Mutating a nanobody against shikimate kinase

The target was shikimate kinase from Neisseriaceae, possibly just one domain of it.

Target sequence: MEHAERASSLLKLISHPHRLMILCLLAQSERNVTEIVNIIGINQTAVSNHLAKLRAKGVVDYTRYHRILQYRITSPEIFNLLEAMCQVYCATDREAKQ

Starting nanobody, numbered sequentially along the chain: QVQLQESGGGLVQAGGSLRLSCAASGNIDKNAYMGWYRQAPGKEREFVAAITGSGNPVYADSVKGRFTISRDNAKNTVYLQMNSLKPEDTAVYYCASIIRWYWGQGTQVTVSS

Computed backbone of the complex, before any changes:
Amino acid sequence: MEHAERASSLLKLISHPHRLMILCLLAQSERNVTEIVNIIGINQTAVSNHLAKLRAKGVVDYTRYHRILQYRITSPEIFNLLEAMCQVYCATDREAKQ
Amino acid sequence: QVQLQESGGGLVQAGGSLRLSCAASGNIDKNAYMGWYRQAPGKEREFVAAITGSGNPVYADSVKGRFTISRDNAKNTVYLQMNSLKPEDTAVYYCASIIRWYWGQGTQVTVSS
Repeated sequence: MEHAERASSLLKLISHPHRLMILCLLAQSERNVTEIVNIIGINQTAVSNHLAKLRAKGVVDYTRYHRILQYRITSPEIFNLLEAMCQVYCATDREAKQ
Repeated sequence: QVQLQESGGGLVQAGGSLRLSCAASGNIDKNAYMGWYRQAPGKEREFVAAITGSGNPVYADSVKGRFTISRDNAKNTVYLQMNSLKPEDTAVYYCASIIRWYWGQGTQVTVSS
């Protein structure tokens, strides 16, 4: 029961396409909000709200450098999940290029 | 192009320690994650640990308190200090830029009982 609830909570969190995109970007490197906004192309308030939801669930956190919040992934389960998903998407991208 | 070269694997008795190294050649983004995955025979590859250039580590629950990841940005090298090793830690350990496009060849770690 506990394992199913944890898995369900994580899946609900990443089912939003923008939150999934944010996690994919953060798995590559730490990023601040401006960098995420520029890449995803949604407004800063929306990005900040998604990051707040991720942080509330213990998936991301930040370090403050003056006025900049530099976000990073803190959940090891996310690295496993994103690696599995990247095998699908990254392999497709590689194969399409071939 | 980034190339990753692992070293430091070997045979060790349970309770022992090993230190893995991963030297990266090429330009690695200062903020990029580098880390370790492992794969035991007949099992799926699993995340072990990752660290950014700013020194913020993430560990799998199975290794917390026993493994320490560190990074020397001047040498472009990531280290995995593995203490209190158990037979279930036996695996090929892969250094990775965390998205799978850049992987090392792997280094074998065998922990005997």

Nothing was tested at the bench; every structure and every effect on binding was predicted by a model.

We began with A to L at position 32 and Y to R at position 33, in CDR1. The binder's A32 only grazed target Q28 and S29. Its Y33 lay against target A27, S29 and F79 and hydrogen-bonded to the backbones of Q28 and I73. The pair was predicted to be unfavorable for binding. No reliable pose emerged, perhaps because arginine replaced a well-packed ring with a flexible charge, or because leucine crowded the loop.

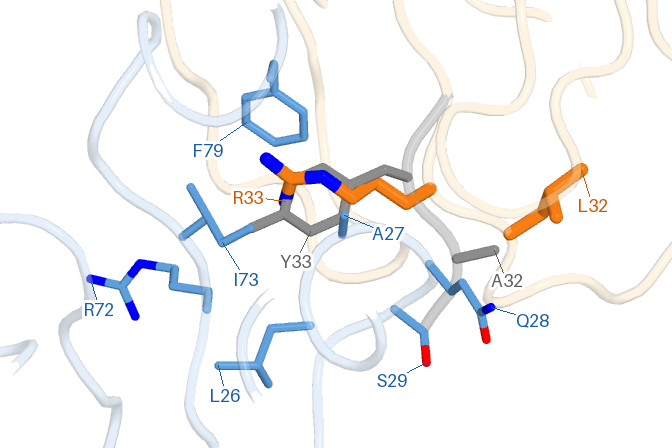
Y to R at 33 and A to L at 32, laid onto the earlier pose near target Q28, S29 and F79, with old side chains gray, new ones orange and target residues blue. In every panel, a dashed line is a polar contact in that particular model; the text goes by what most predictions agree on, which may be fewer bonds.

Round two changed T to D at position 52, in CDR2, where threonine touched and hydrogen-bonded to target E30. Predicted engagement fell relative to the incumbent, still the starting design. Again the model could not place the binder with confidence. Aspartate probably failed because it put a negative charge beside a glutamate, where a hydroxyl had donated a hydrogen bond.

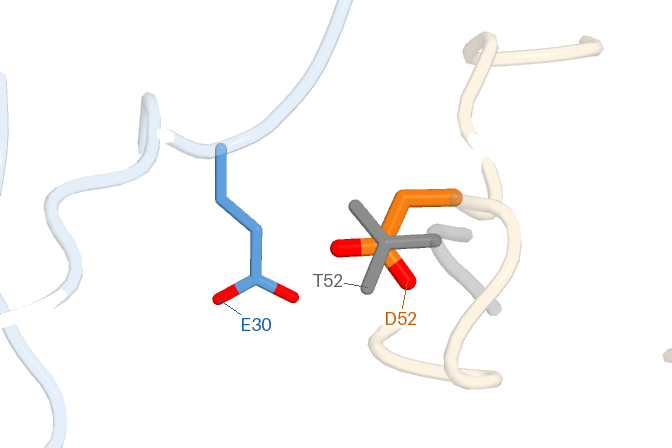
T to D at 52, beside target E30.

Round three combined Y to W at position 33 with S to R at position 54. The tyrosine sat between target A27, S29 and F79, and the serine hydrogen-bonded to target E30. The computed call was better, making this the incumbent. Tryptophan covered target A27, Q28, S29, I73 and F79, kept the backbone bond to Q28 and bonded to the backbone of L26. Arginine formed a salt bridge with target E30 and reached Y65. A broader ring and a complementary charge were both plausible contributors.

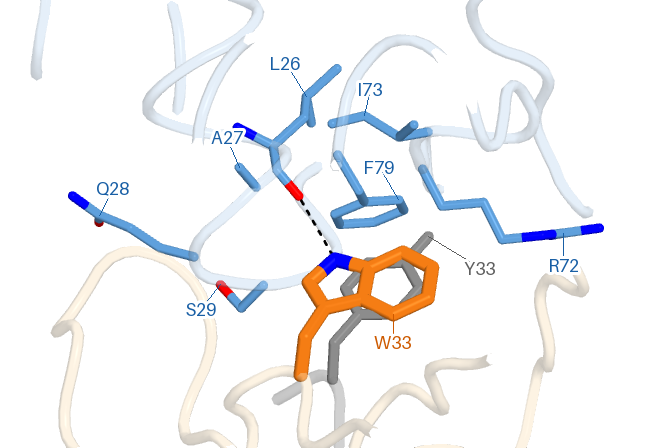
Y to W at 33, among target L26, A27, Q28, S29, I73 and F79.

Next came I to F at position 99, in CDR3, where isoleucine rested on target A27. The modelled effect on binding was favorable, and phenylalanine was carried forward. The ring now leaned on target Q28. It may have covered more surface, although this exchange of neighbors explained little by itself.

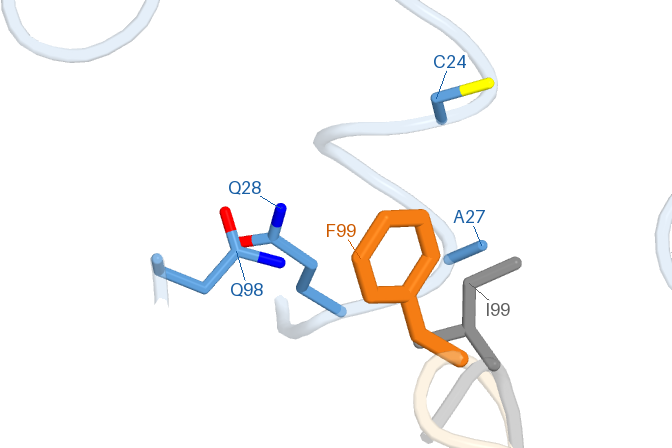
I to F at 99, near target C24, A27 and Q28.

Round five made three mutations: R to Q at position 54, F to Y at position 99 and R to L at position 100. The binder's R54 was paired with target E30, its F99 touched Q28, and its R100 had no lasting contact. The set was predicted to be neutral for binding, so the incumbent stayed. Glutamine still lay against target E30, tyrosine still met Q28, and leucine found no partner. The salt bridge therefore seemed dispensable, unless the other mutations made up for it.

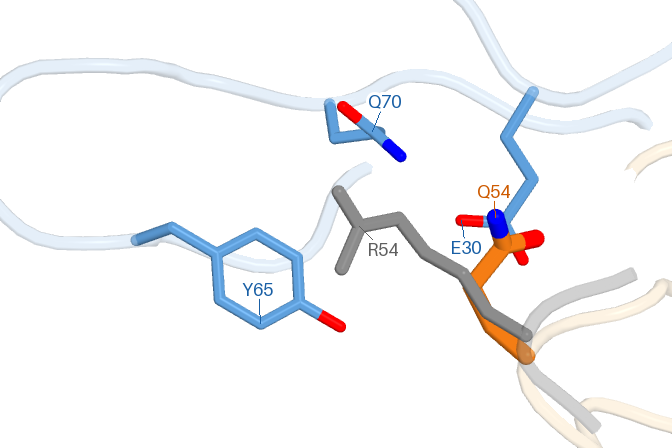
R to Q at 54, with target E30, Y65 and Q70.

In round six we had T to S at position 52 and W to E at position 101. Threonine was bonded to target E30, while tryptophan lay on a target helix at L82, E83 and C86. Predicted engagement improved over the incumbent, and both mutations were kept. Serine preserved the bond to target E30. Glutamate made no stable contact, but the binder's F99 moved from Q28 onto L82 and C86, while its W33 lost I73. Phenylalanine apparently covered for the missing tryptophan, and serine may have fitted its site more easily.

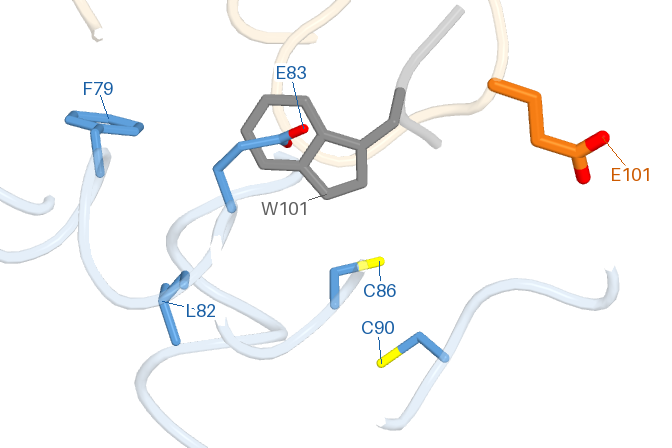
W to E at 101, by target L82, E83 and C86.

Round seven changed A to T at position 50, where alanine just brushed target F79. The computed call was no difference, and alanine stayed. Threonine pressed against target F79, and the binder picked up contacts with R72 and E83. However, framework residue F47 lost its contact with target F79 and its backbone bond to N80, so gains and losses may have cancelled.

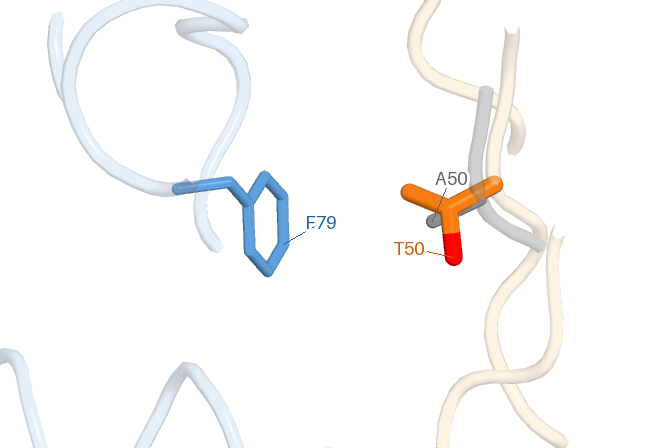
A to T at 50, next to target F79.

Round eight brought N to V at position 31, R to I at position 54 and V to T at position 58. Asparagine skimmed target Q28, S29 and E30; arginine engaged E30, Y65 and Q70; valine nestled against T74, P76 and F79. The modelled effect on binding was strongly unfavorable. No dependable pose remained. Removing a polar partner of target E30 and bringing a hydroxyl to the largely nonpolar P76 and F79 patch could both have hurt, but the three mutations could not be separated.

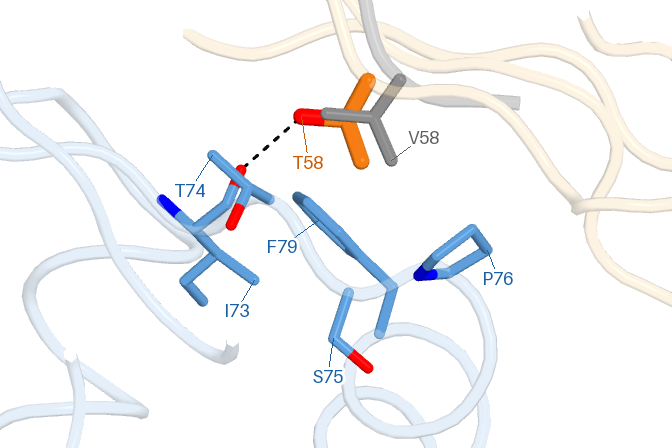
V to T at 58, with target T74, P76 and F79.

Then came I to L at position 98, where isoleucine contacted target F79. This was predicted to be neutral for binding and was not kept. Leucine made only glancing contact with target A27 and Q28, which suggested that this position's contact with F79 mattered little.

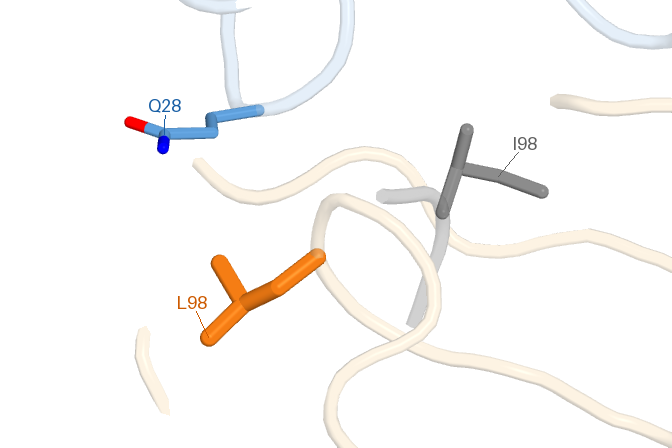
I to L at 98, with the old binder laid onto the new pose near target Q28.

Round ten combined W to F at position 33, R to S at position 54 and E to W at position 101. Tryptophan spanned target L26 through S29 and F79, arginine held E30, Y65 and Q70, and glutamate had no regular partner. Predicted engagement dropped far below the incumbent's. Phenylalanine touched target R72 but lost A27 and the bond to L26. Serine reached only target E30, the binder's N56 lost its bond to that glutamate, and the new tryptophan made no steady contact. Weakening CDR1 and CDR2 together was the likely cost.

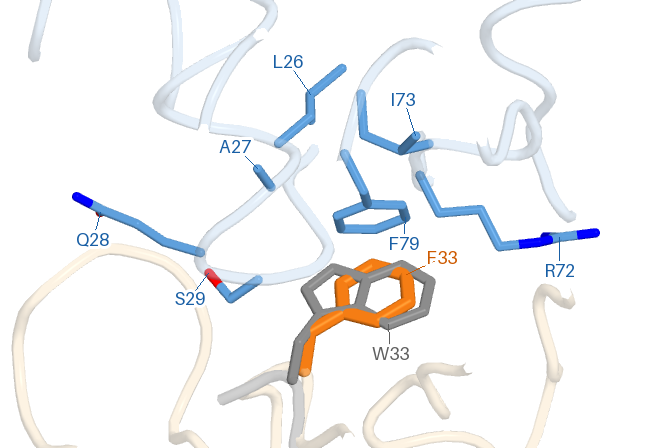
W to F at 33, among target L26, A27, Q28, S29, R72 and F79.

Round eleven took W to Q at position 33, R to S at position 54 and F to V at position 99. The first two residues had those same contacts, and phenylalanine lay on target C24, A27, L82 and C86. The computed call was much worse. Glutamine lost target L26, S29 and F79, serine kept just a hydrogen bond to E30, and valine touched only Q28. Three smaller side chains probably left too much surface uncovered.

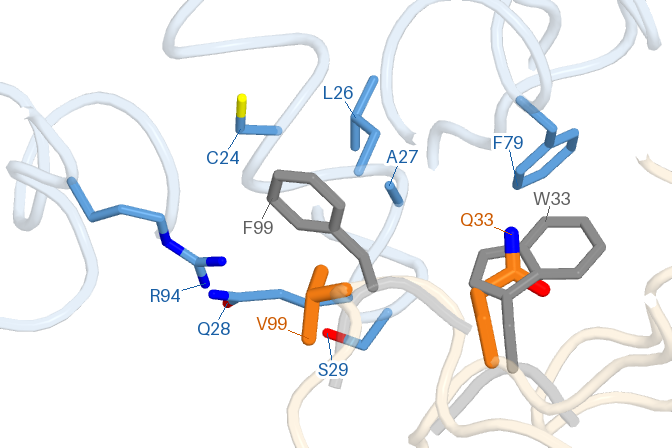
W to Q at 33 and F to V at 99, near target C24, A27, Q28 and F79.

Round twelve tried W to Y at position 33 and R to S at position 54, replacing the residues that bonded to target L26 and paired with E30. The modelled effect on binding was unfavorable. Tyrosine lost target L26 and A27, and serine lost the salt bridge, Y65 and Q70. The binder's R100 also came near the like-charged target R94. This reversal of round three supported the value of the pair without dividing the credit.

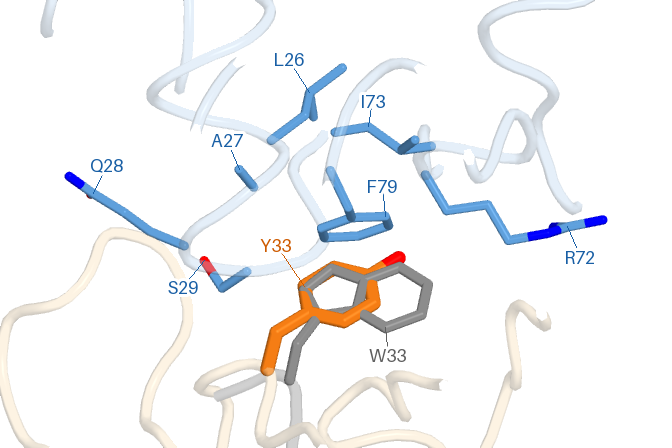
W to Y at 33, with target L26, A27, Q28, S29 and F79.

Round thirteen changed E to W at position 101 alone, where glutamate had no consistent target contact. The mutation was predicted to be neutral for binding, and the incumbent stood. Tryptophan reclaimed target L82, E83 and C86, while the binder's F99 left L82 and C86 for Q28. Either ring could apparently cover that patch, which pointed to serine 52 as the likelier source of the gain in round six.

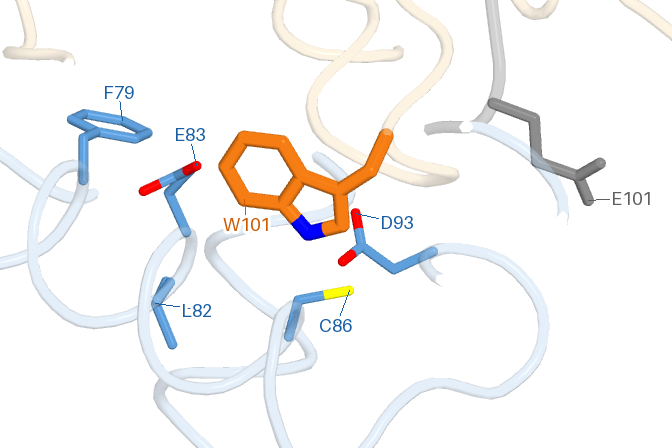
E to W at 101, by target L82, E83 and C86.

Round fourteen paired A to S at position 32 with S to A at position 52. Alanine 32 scarcely met target Q28 and S29, and serine 52 hydrogen-bonded to E30. Predicted engagement was greatly reduced relative to the incumbent. The new serine remained marginal, while the new alanine touched target E30 but could not bond to it. The missing hydroxyl was the likelier cause, though position 32 could have contributed.

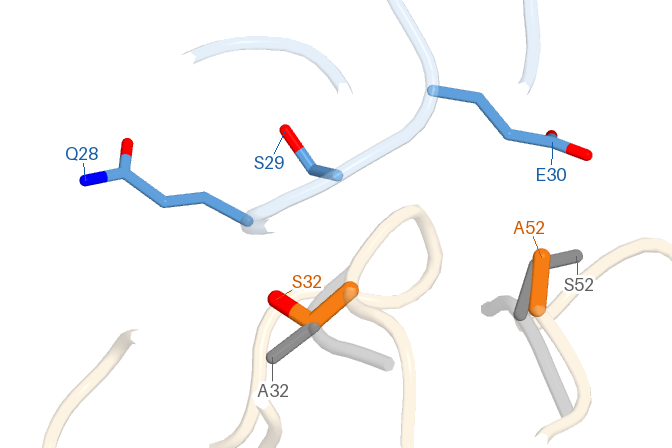
S to A at 52 and A to S at 32, near target Q28, S29 and E30.

Round fifteen made P to T at position 57, I to L at position 98 and E to W at position 101. Of the old residues, only isoleucine had a steady contact, with target F79. The computed call was better, and this became the incumbent. Leucine stayed on target F79, tryptophan covered L82, E83 and C86, and the binder's F99 shifted to Q28. Threonine had no lasting contact, and the other two mutations had each been neutral alone, so the contacts did not explain the gain. Replacing proline may have relaxed CDR2, or the mutations may have worked together.

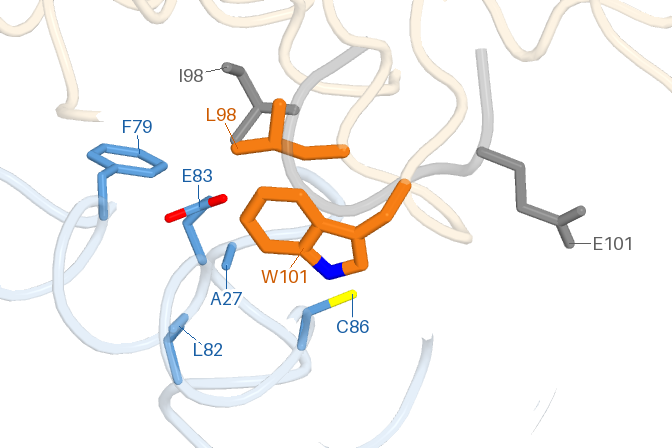
E to W at 101 and I to L at 98, with target A27, F79, L82, E83 and C86.

Round sixteen changed N to L at position 56 and V to T at position 58. Asparagine bonded to target E30 and touched R72, and valine sat on T74, P76 and F79. The modelled effect on binding was strongly unfavorable. The model found no convincing pose, as in the earlier round with threonine 58. Each mutation plausibly mismatched its surroundings, one nonpolar among charges and the other polar on a greasy patch, but neither was tested alone.

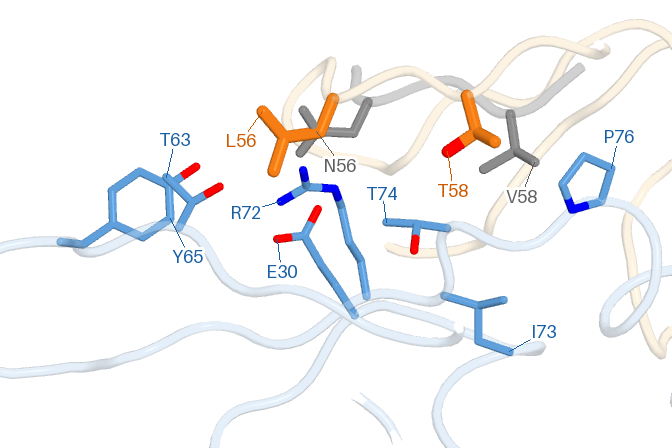
V to T at 58 and N to L at 56, near target E30, R72, T74 and P76.

Round seventeen combined W to F at position 33 with R to S at position 54. Tryptophan again spanned target L26 through S29 and F79, and arginine met E30, Y65 and Q70. The pair was predicted to be unfavorable for binding. Phenylalanine gave up target L26 and A27, and serine retained only a bond to E30. Shorter reach at both positions was the probable reason.

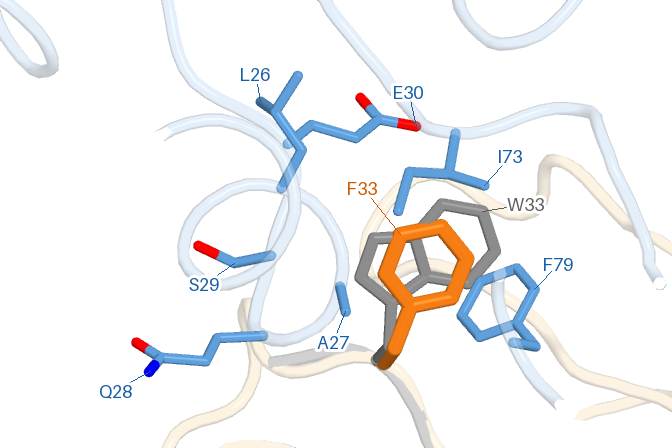
W to F at 33, among target L26, A27, Q28, S29 and F79.

The best design overall came from round fifteen. It differed from the start by W33, S52, R54, T57, L98 and F99, and was predicted to bind far better, with a confidently modelled interface.

Final sequence: QVQLQESGGGLVQAGGSLRLSCAASGNIDKNAWMGWYRQAPGKEREFVAAISGRGNTVYADSVKGRFTISRDNAKNTVYLQMNSLKPEDTAVYYCASLFRWYWGQGTQVTVSS

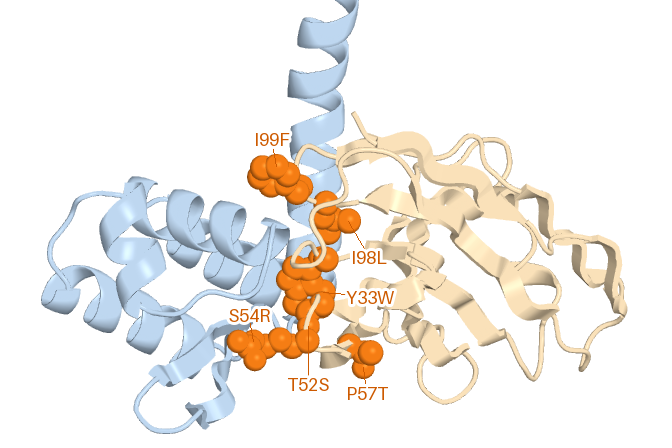
The whole final complex, with the target pale blue, the binder pale orange and side chains that differ from the start as orange spheres.

So what did this target want? Around its E30, the predictions favored hydrogen-bond donors: a small hydroxyl at binder position 52, asparagine at 56, and a long polar side chain at 54, either arginine or possibly glutamine. Along target L26 to S29 they favored tryptophan at 33, though its benefit was only seen alongside arginine 54.

Around target P76 and F79, the favored designs kept nonpolar F47, V58 and isoleucine or leucine at 98. They also had an aromatic ring at 99, with either that ring or W101 covering target L82 and C86, while framework Y37, R45 and W103 met target E83 in the final model. The predictions argued against aspartate at 52 and, less directly because other mutations came along, against losing that position's hydroxyl, shrinking 33 and 54 together, putting nonpolar residues at 54 or 56, and making 58 polar.